The target is a bacterial flavin reductase like domain-containing protein.

Target sequence: MKEIQVKDLQLNPMTLISDGWMLITAGNEQNGFNTMTASWGHLGAIWGTNKGLPTATVYIRPQRYTKEFVDREEEFTLSFFSNDYKRQLAYLGTHSGRDEDKVAKMGLTPEFVDNTTYFKEADLVLVCRKIYKAPLVEEGFLDKKLITENYPEKDFHTMYIGEITRVLTR

Starting minibinder: SPAAERDRRLAKRVEESLAAFLKKFPAEADSPDLDPGKQRLLERFFKAYEATEESGFSREARQRLEAALDALEEKVRQ

A model of the two together, with the target as the first chain:
């Protein structure tokens, strides 16, 4: 993979994330890593001085094993794949790294950069530095159907915003 | 070749069926959030897929994989 500048990205975040899915990964070779499949998130710009910082937003429920890693680490990565990897991403989103080496079982190769982990088979990797974290709170839902449809157990996602510090592409 | 084209169509169906299933029943997780019935549908699929790869896409294994895909697709339509 090669490194490019964020300004040179050409993509549609709505279809990249919602249809293409991504792996949210945190941890490193020394401390261990874990990953989960996600289809919810944002790419955009917020804060900064002249222009918004390039950022990625991810959402993690409190019971996810990967949340322990994202909370522990200063960085996380987003890995995006061709549709050839849909089976692997489906597996990684329905099985826990607590129970098995699911990454090895799916034949993905971890690569280590800075203090974090991504996957060699990815088409695009965003390396992110966590800069903001907050749980979604019940009073923030202006459309209450979102609570009943997505949080019957009140397990609201925590929102994490990371500044995109490196972009790796094929 | 006709066999290669058949296998490509099956691979594309796998991609589409899983995408539709997990869009409707999200498993955005590193653990199963799905009820036992939906989880059983996915495990049936994963087993059938593994058997198809191991058999070199034999007719019998492909038939079981297609049945597992039928079940996933039916659940999406409900």

All structures, and the effect of every mutation, were inferred from computer predictions rather than measured.

## Round 1: A27Q

A27Q, in binder helix 2, badly underperformed the starting design in silico. The alanine had rested against target T94, and with glutamine the binder could not be placed reliably. A methyl group probably fit where a longer, polar side chain had no room.

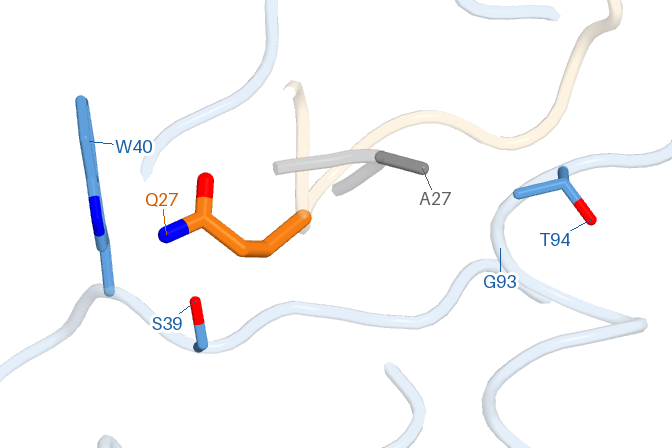
A27Q near target W40, G93 and T94, with the old side chain gray, the new one orange and target residues blue. Each close-up shows one of several predicted models, with close polar atoms joined by dashes; only those that persist from model to model count as bonds in the text.

## Round 2: P32L, L42I, Y49E

Together, P32L, L42I and Y49E underperformed the incumbent, still the starting design, by a wide margin in silico. Binder loop residue P32 had grazed target T94, while L42 and Y49 on helix 3 had packed against target T94 and R87, respectively. No dependable pose remained. Losing the aromatic ring beside arginine may have hurt, but the three effects were inseparable.

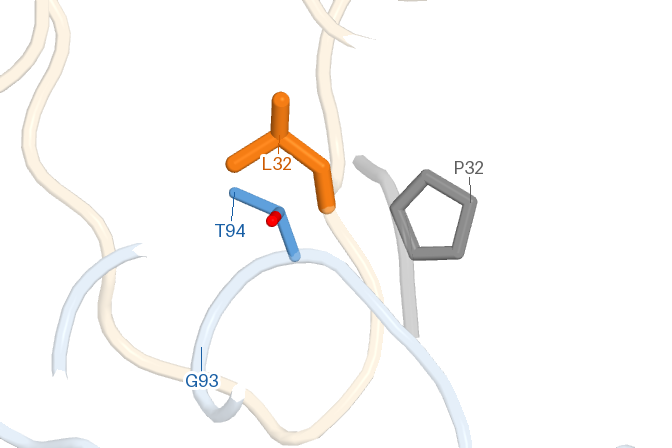
P32L beside target G93 and T94.

## Round 3: L18D, K23H, D30T

The variant carrying L18D, K23H and D30T greatly underperformed in silico. Binder L18 had covered target R87 and A90, and binder K23 had brushed target D19. Binder D30 had hydrogen-bonded to target N34, T66 and the backbone of Y65 and T66. The new complex was too uncertain to interpret, though charging a packing position and disrupting those bonds were both plausible costs.

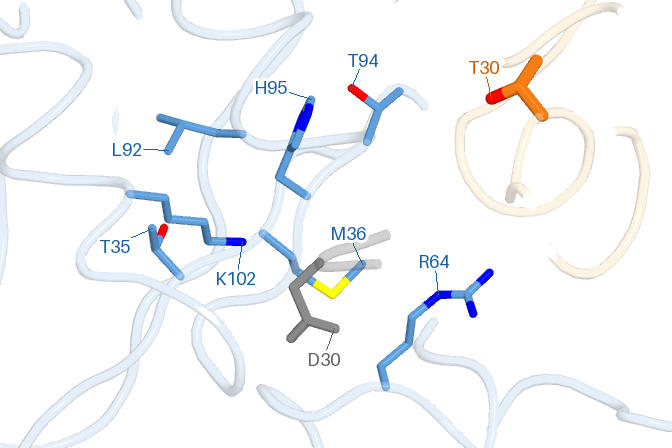
D30T laid onto the earlier pose, near target M36, R64 and H95.

## Round 4: E28D, A29L, F46W

E28D, A29L and F46W jointly underperformed the incumbent in silico. Shortening binder residue 28 removed its contacts with target W40 and R64. Binder L29 gave up alanine's backbone bond to target T37, instead packing against target W21 and bonding through its backbone to R64. On helix 3, W46 kept target R87, A90 and Y91 but lost H95. Binder D30 also lost its bonds to the target backbone, so the losses apparently outweighed the gains.

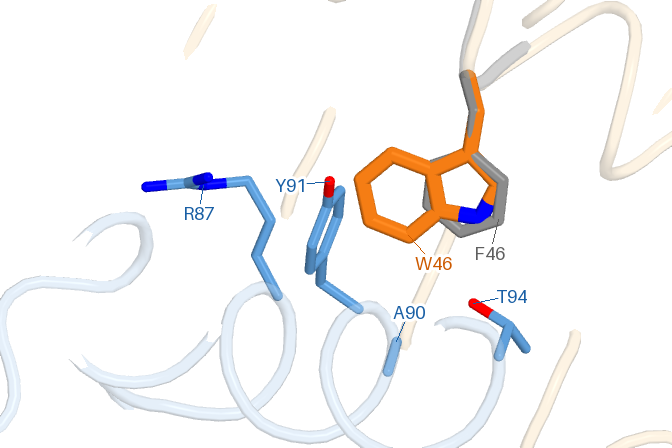
F46W near target R87, A90 and Y91, with the old binder laid onto the new pose.

## Round 5: L22R

With L22R in helix 1, the binder underperformed severely in silico. Leucine had lain against target W21 and A90, and the arginine variant had no credible pose. A patch formed by an indole ring and a methyl group probably offered little compensation for stripping water from a charge.

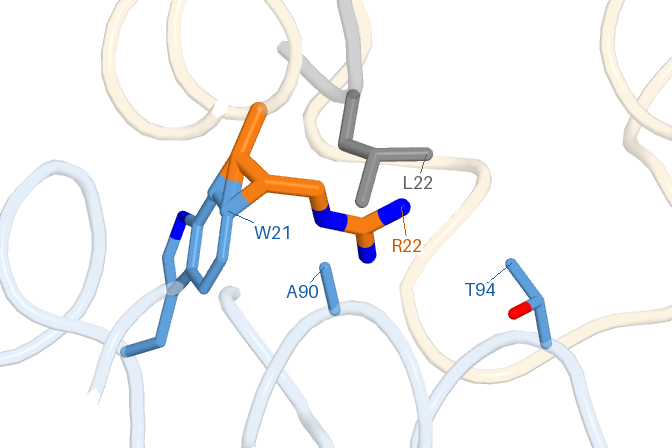
L22R beside target W21, A90 and T94.

## Round 6: E50I

E50I, on helix 3, heavily underperformed the incumbent in silico. The glutamate had only skimmed target K105, yet replacing it left the binder's placement uncertain. Charge attraction may have contributed, but so light a contact did not explain the drop.

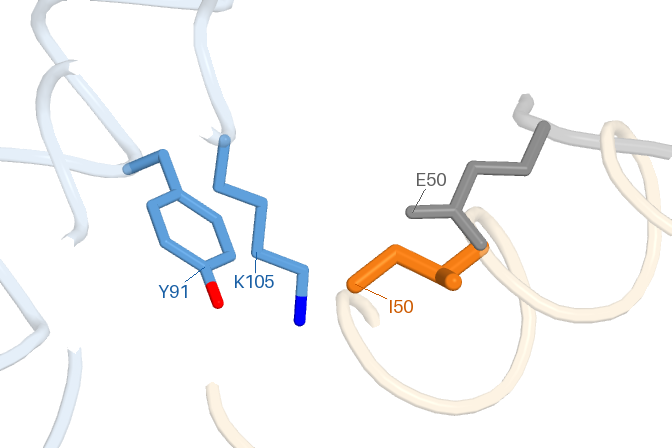
E50I with target Y91 and K105.

## Round 7: L18I, L22W, P32Y

Combining L18I, L22W and P32Y gave a design that underperformed in silico. Binder residue 18 switched from target R87 and A90 to W21 and K86. Binder W22 kept target W21 and A90 and added T94, while binder Y32 hardly reached target R64. Elsewhere, binder E15 lost target K86 and binder E28 lost its backbone bond to target R64. The reshaped hydrophobic side chains may have seated helix 1 less well.

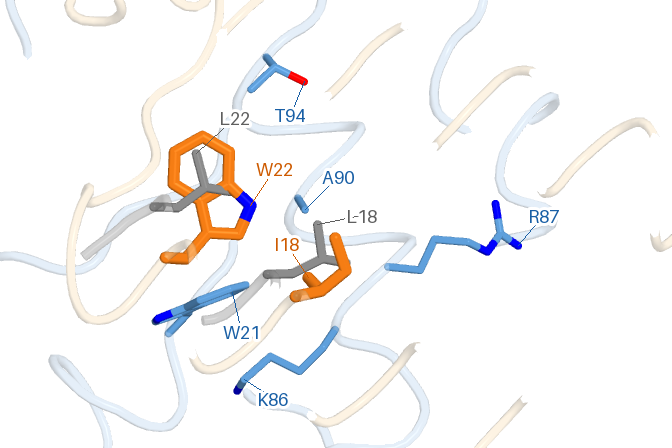
L22W and L18I among target W21, K86, R87 and A90.

## Round 8: S31D

S31D, in the loop after helix 2, outperformed the starting design in silico and became the incumbent. Serine had made only glancing contacts with target R64 and G93 through S96, whereas aspartate settled against target S96. Firmer packing may have helped, as might a negative charge near target R64, although no salt bridge appeared.

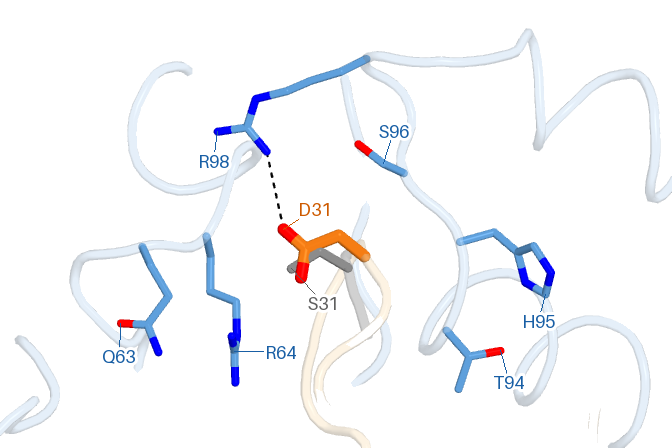
S31D near target R64, H95, S96 and R98.

## Round 9: Q39R

Against the new incumbent, Q39R underperformed sharply in silico. Both side chains hydrogen-bonded from helix 3 to the backbone of target T94. However, binder A29 swapped its backbone partner from target T37 to G93, and binder D31 left target S96. The longer arginine seemingly preserved its own bond while displacing other parts of the binder.

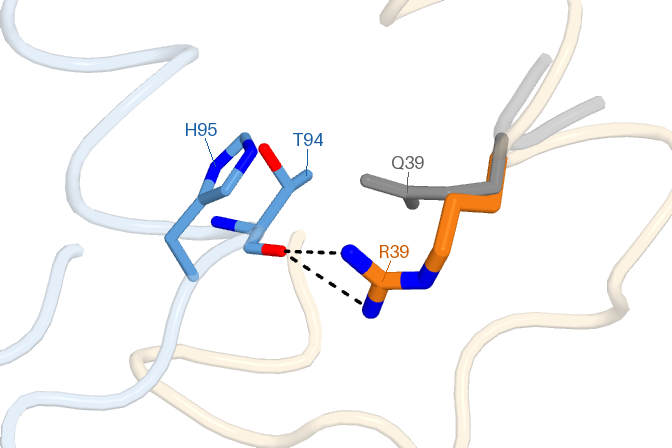
Q39R beside target T94 and H95.

## Round 10: P32D

The loop mutation P32D underperformed in silico. Proline had lightly touched target T94, H95 and S96, and aspartate only grazed T94. Proline's rigidity may have helped shape the binder loop, and another acid among binder D30, D31 and D33 could have added repulsion.

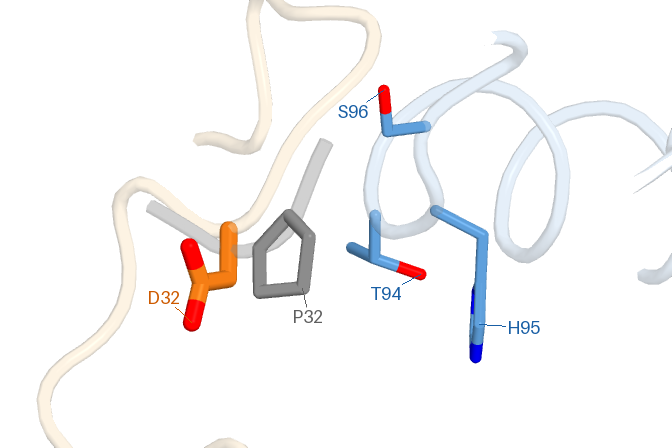
P32D with target T94, H95 and S96.

## Round 11: E15D, A19G, L42V

In silico, E15D, A19G and L42V together underperformed by a large margin. Binder residue 15 traded packing against target N83 and K86 for a salt bridge to R87. Binder G19 still brushed target W21 but no longer K86, and binder V42 retained target T94. Meanwhile, binder D31 and F45 lost target S96 and R87, respectively. The salt bridge apparently could not offset thinner packing, and glycine may have loosened helix 1.

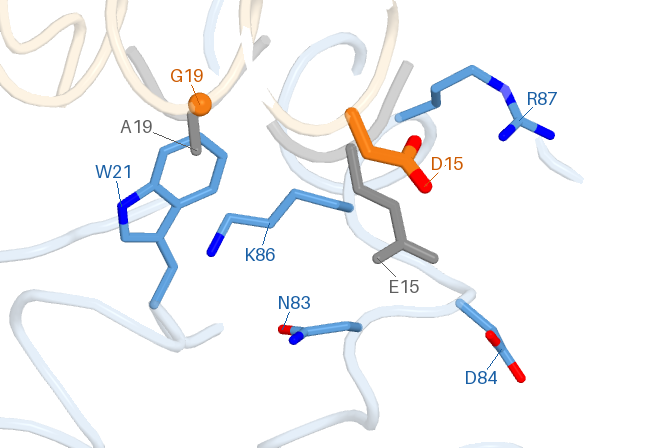
E15D and A19G near target W21, N83, K86 and R87.

## Round 12: D30G, L42Q, F46D

D30G, L42Q and F46D drastically underperformed as a set in silico, leaving no trustworthy pose. Glycine removed the carboxylate that had bonded to target N34, Y65 and T66. The other mutations put polar groups where binder L42 had met target T94 and binder F46 had covered target R87, A90, Y91 and H95. Any of these could have been costly.

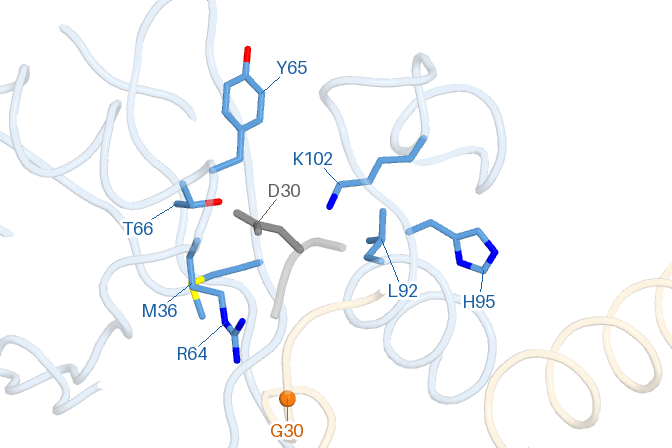
D30G laid onto the earlier pose, near target R64, Y65 and T66.

## Round 13: A19Y, D31L, Q39T

A design with A19Y, D31L and Q39T strongly underperformed in silico and could not be positioned with confidence. Tyrosine added bulk where alanine had skimmed target W21 and K86, and leucine replaced the aspartate against target S96. Threonine was perhaps too short to reproduce glutamine's bond to the target T94 backbone. No single cause was isolated.

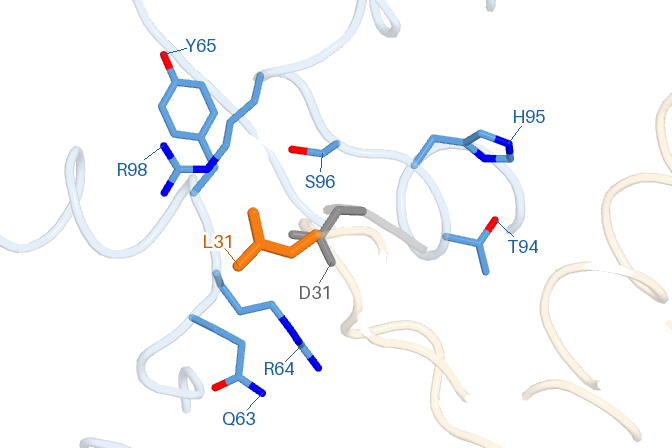
D31L among target R64, H95, S96 and R98.

## Round 14: L34R

L34R, in the binder loop, caused steep underperformance in silico. Leucine had made no consistent contact with the target, yet the arginine variant had no reliable pose. The contacts did not account for this result.

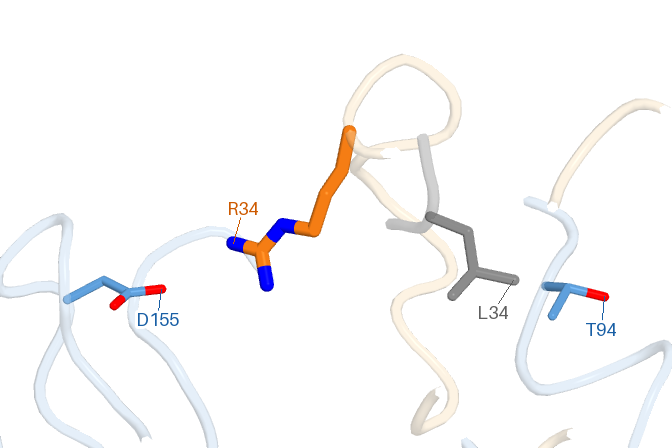
L34R laid onto the earlier pose, with target T94 and D155.

## Round 15: A19F, A29N, D30S

A19F, A29N and D30S greatly underperformed the incumbent in silico. Binder F19 gained packing against target D19, W21 and K86, but binder N29 lost the backbone bond to target T37. Binder S30 left aspartate's network around target N34, Y65 and T66 for G93 and T94. Extra contact on helix 1 probably could not compensate for unseating helix 2.

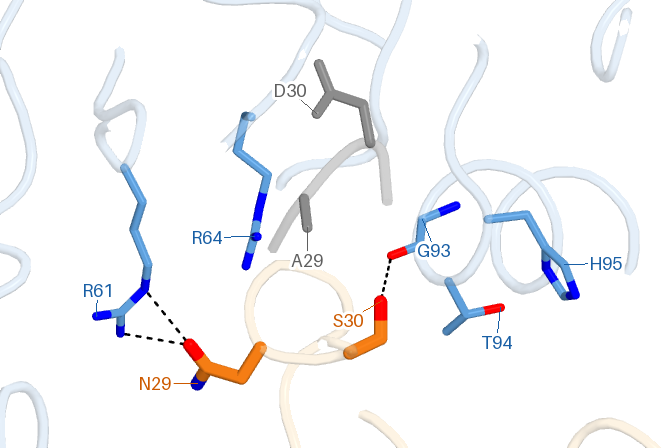
D30S and A29N near target R61, R64, G93 and T94, with the old binder laid onto the new pose.

## Round 16: D33E

Lengthening a binder loop residue through D33E made the design underperform badly in silico. The salt bridge to target R64 survived, but packing against that arginine disappeared, as did binder Q39's bond to the target T94 backbone. Since the charge was unchanged, side-chain reach probably mattered.

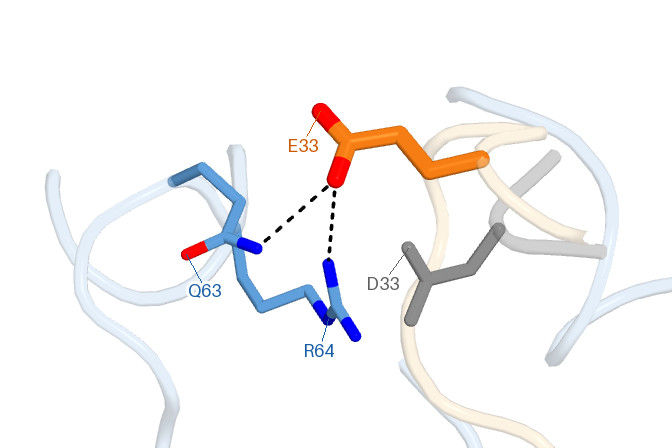
D33E beside target Q63 and R64.

## Round 17: E15N, E28L, A29L

E15N, E28L and A29L far outperformed the incumbent in silico, and all were kept. Binder E15 had sat near the like charge of target D84. Neutral N15 hydrogen-bonded to the backbone of target D84 and R87, plausibly relieving that repulsion. Binder L28 gave up target W40 and R64 and only grazed G93 and T94. Binder L29 replaced alanine's backbone bond to target T37 with packing against W21 and T37, plus a backbone bond to R64.

The pose shifted, bringing binder V14 onto target R87 and moving binder D30 from target N34 and M36 to W40 and R61. A29L had also appeared in the underperforming round 4 variant, so the credit belonged to the combination.

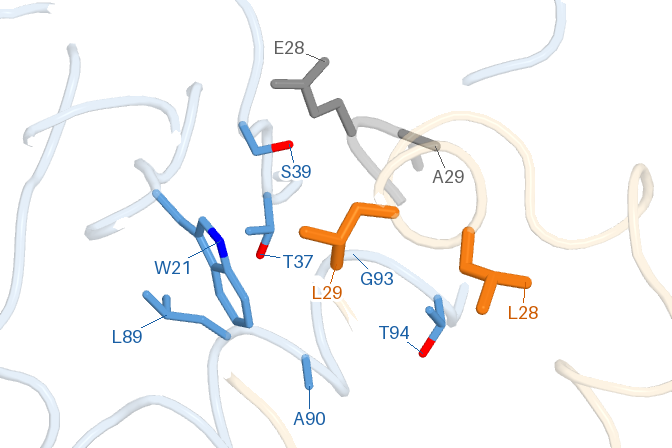
A29L and E28L near target W21, T37, G93 and T94, with the old binder laid onto the new pose.

## What the predictions favored

The best design carried E15N, E28L, A29L and S31D. It far outperformed the start in silico, with a confidently predicted interface.

Final sequence: SPAAERDRRLAKRVNESLAAFLKKFPALLDDPDLDPGKQRLLERFFKAYEATEESGFSREARQRLEAALDALEEKVRQ

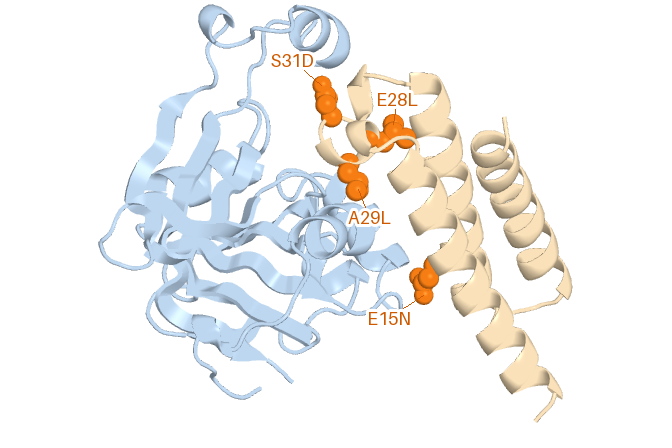
The final complex, with the target pale blue, the binder pale orange and side chains that differ from the start as orange spheres.

The predictions favored a hydrophobic face against target W21 and the target helix spanning K86 to T94. Binder L18, L22 and L29 supplied aliphatic packing, F45 and Y49 lay against target R87, and binder F46 covered target A90, Y91 and H95.

Around that face, they favored closely fitted polar groups: a neutral amide at binder 15 beside target D84, binder K23 paired with target D19, and binder E43 bonded to target H95. Binder D30 ended up salt-bridged to target R61 and hydrogen-bonded to target H157. Aspartate was also preferred at binder 31 and 33, though both were tested before the pose shifted, and D31 finished near the like charge of target D155.

The single mutations to avoid in the binder were arginine at 22, 34 or 39, glutamine at 27, aspartate at 32, glutamate at 33 and isoleucine at 50. Combinations that replaced binder D30 or put acids at binder 18, 46 or 49 were also disfavored.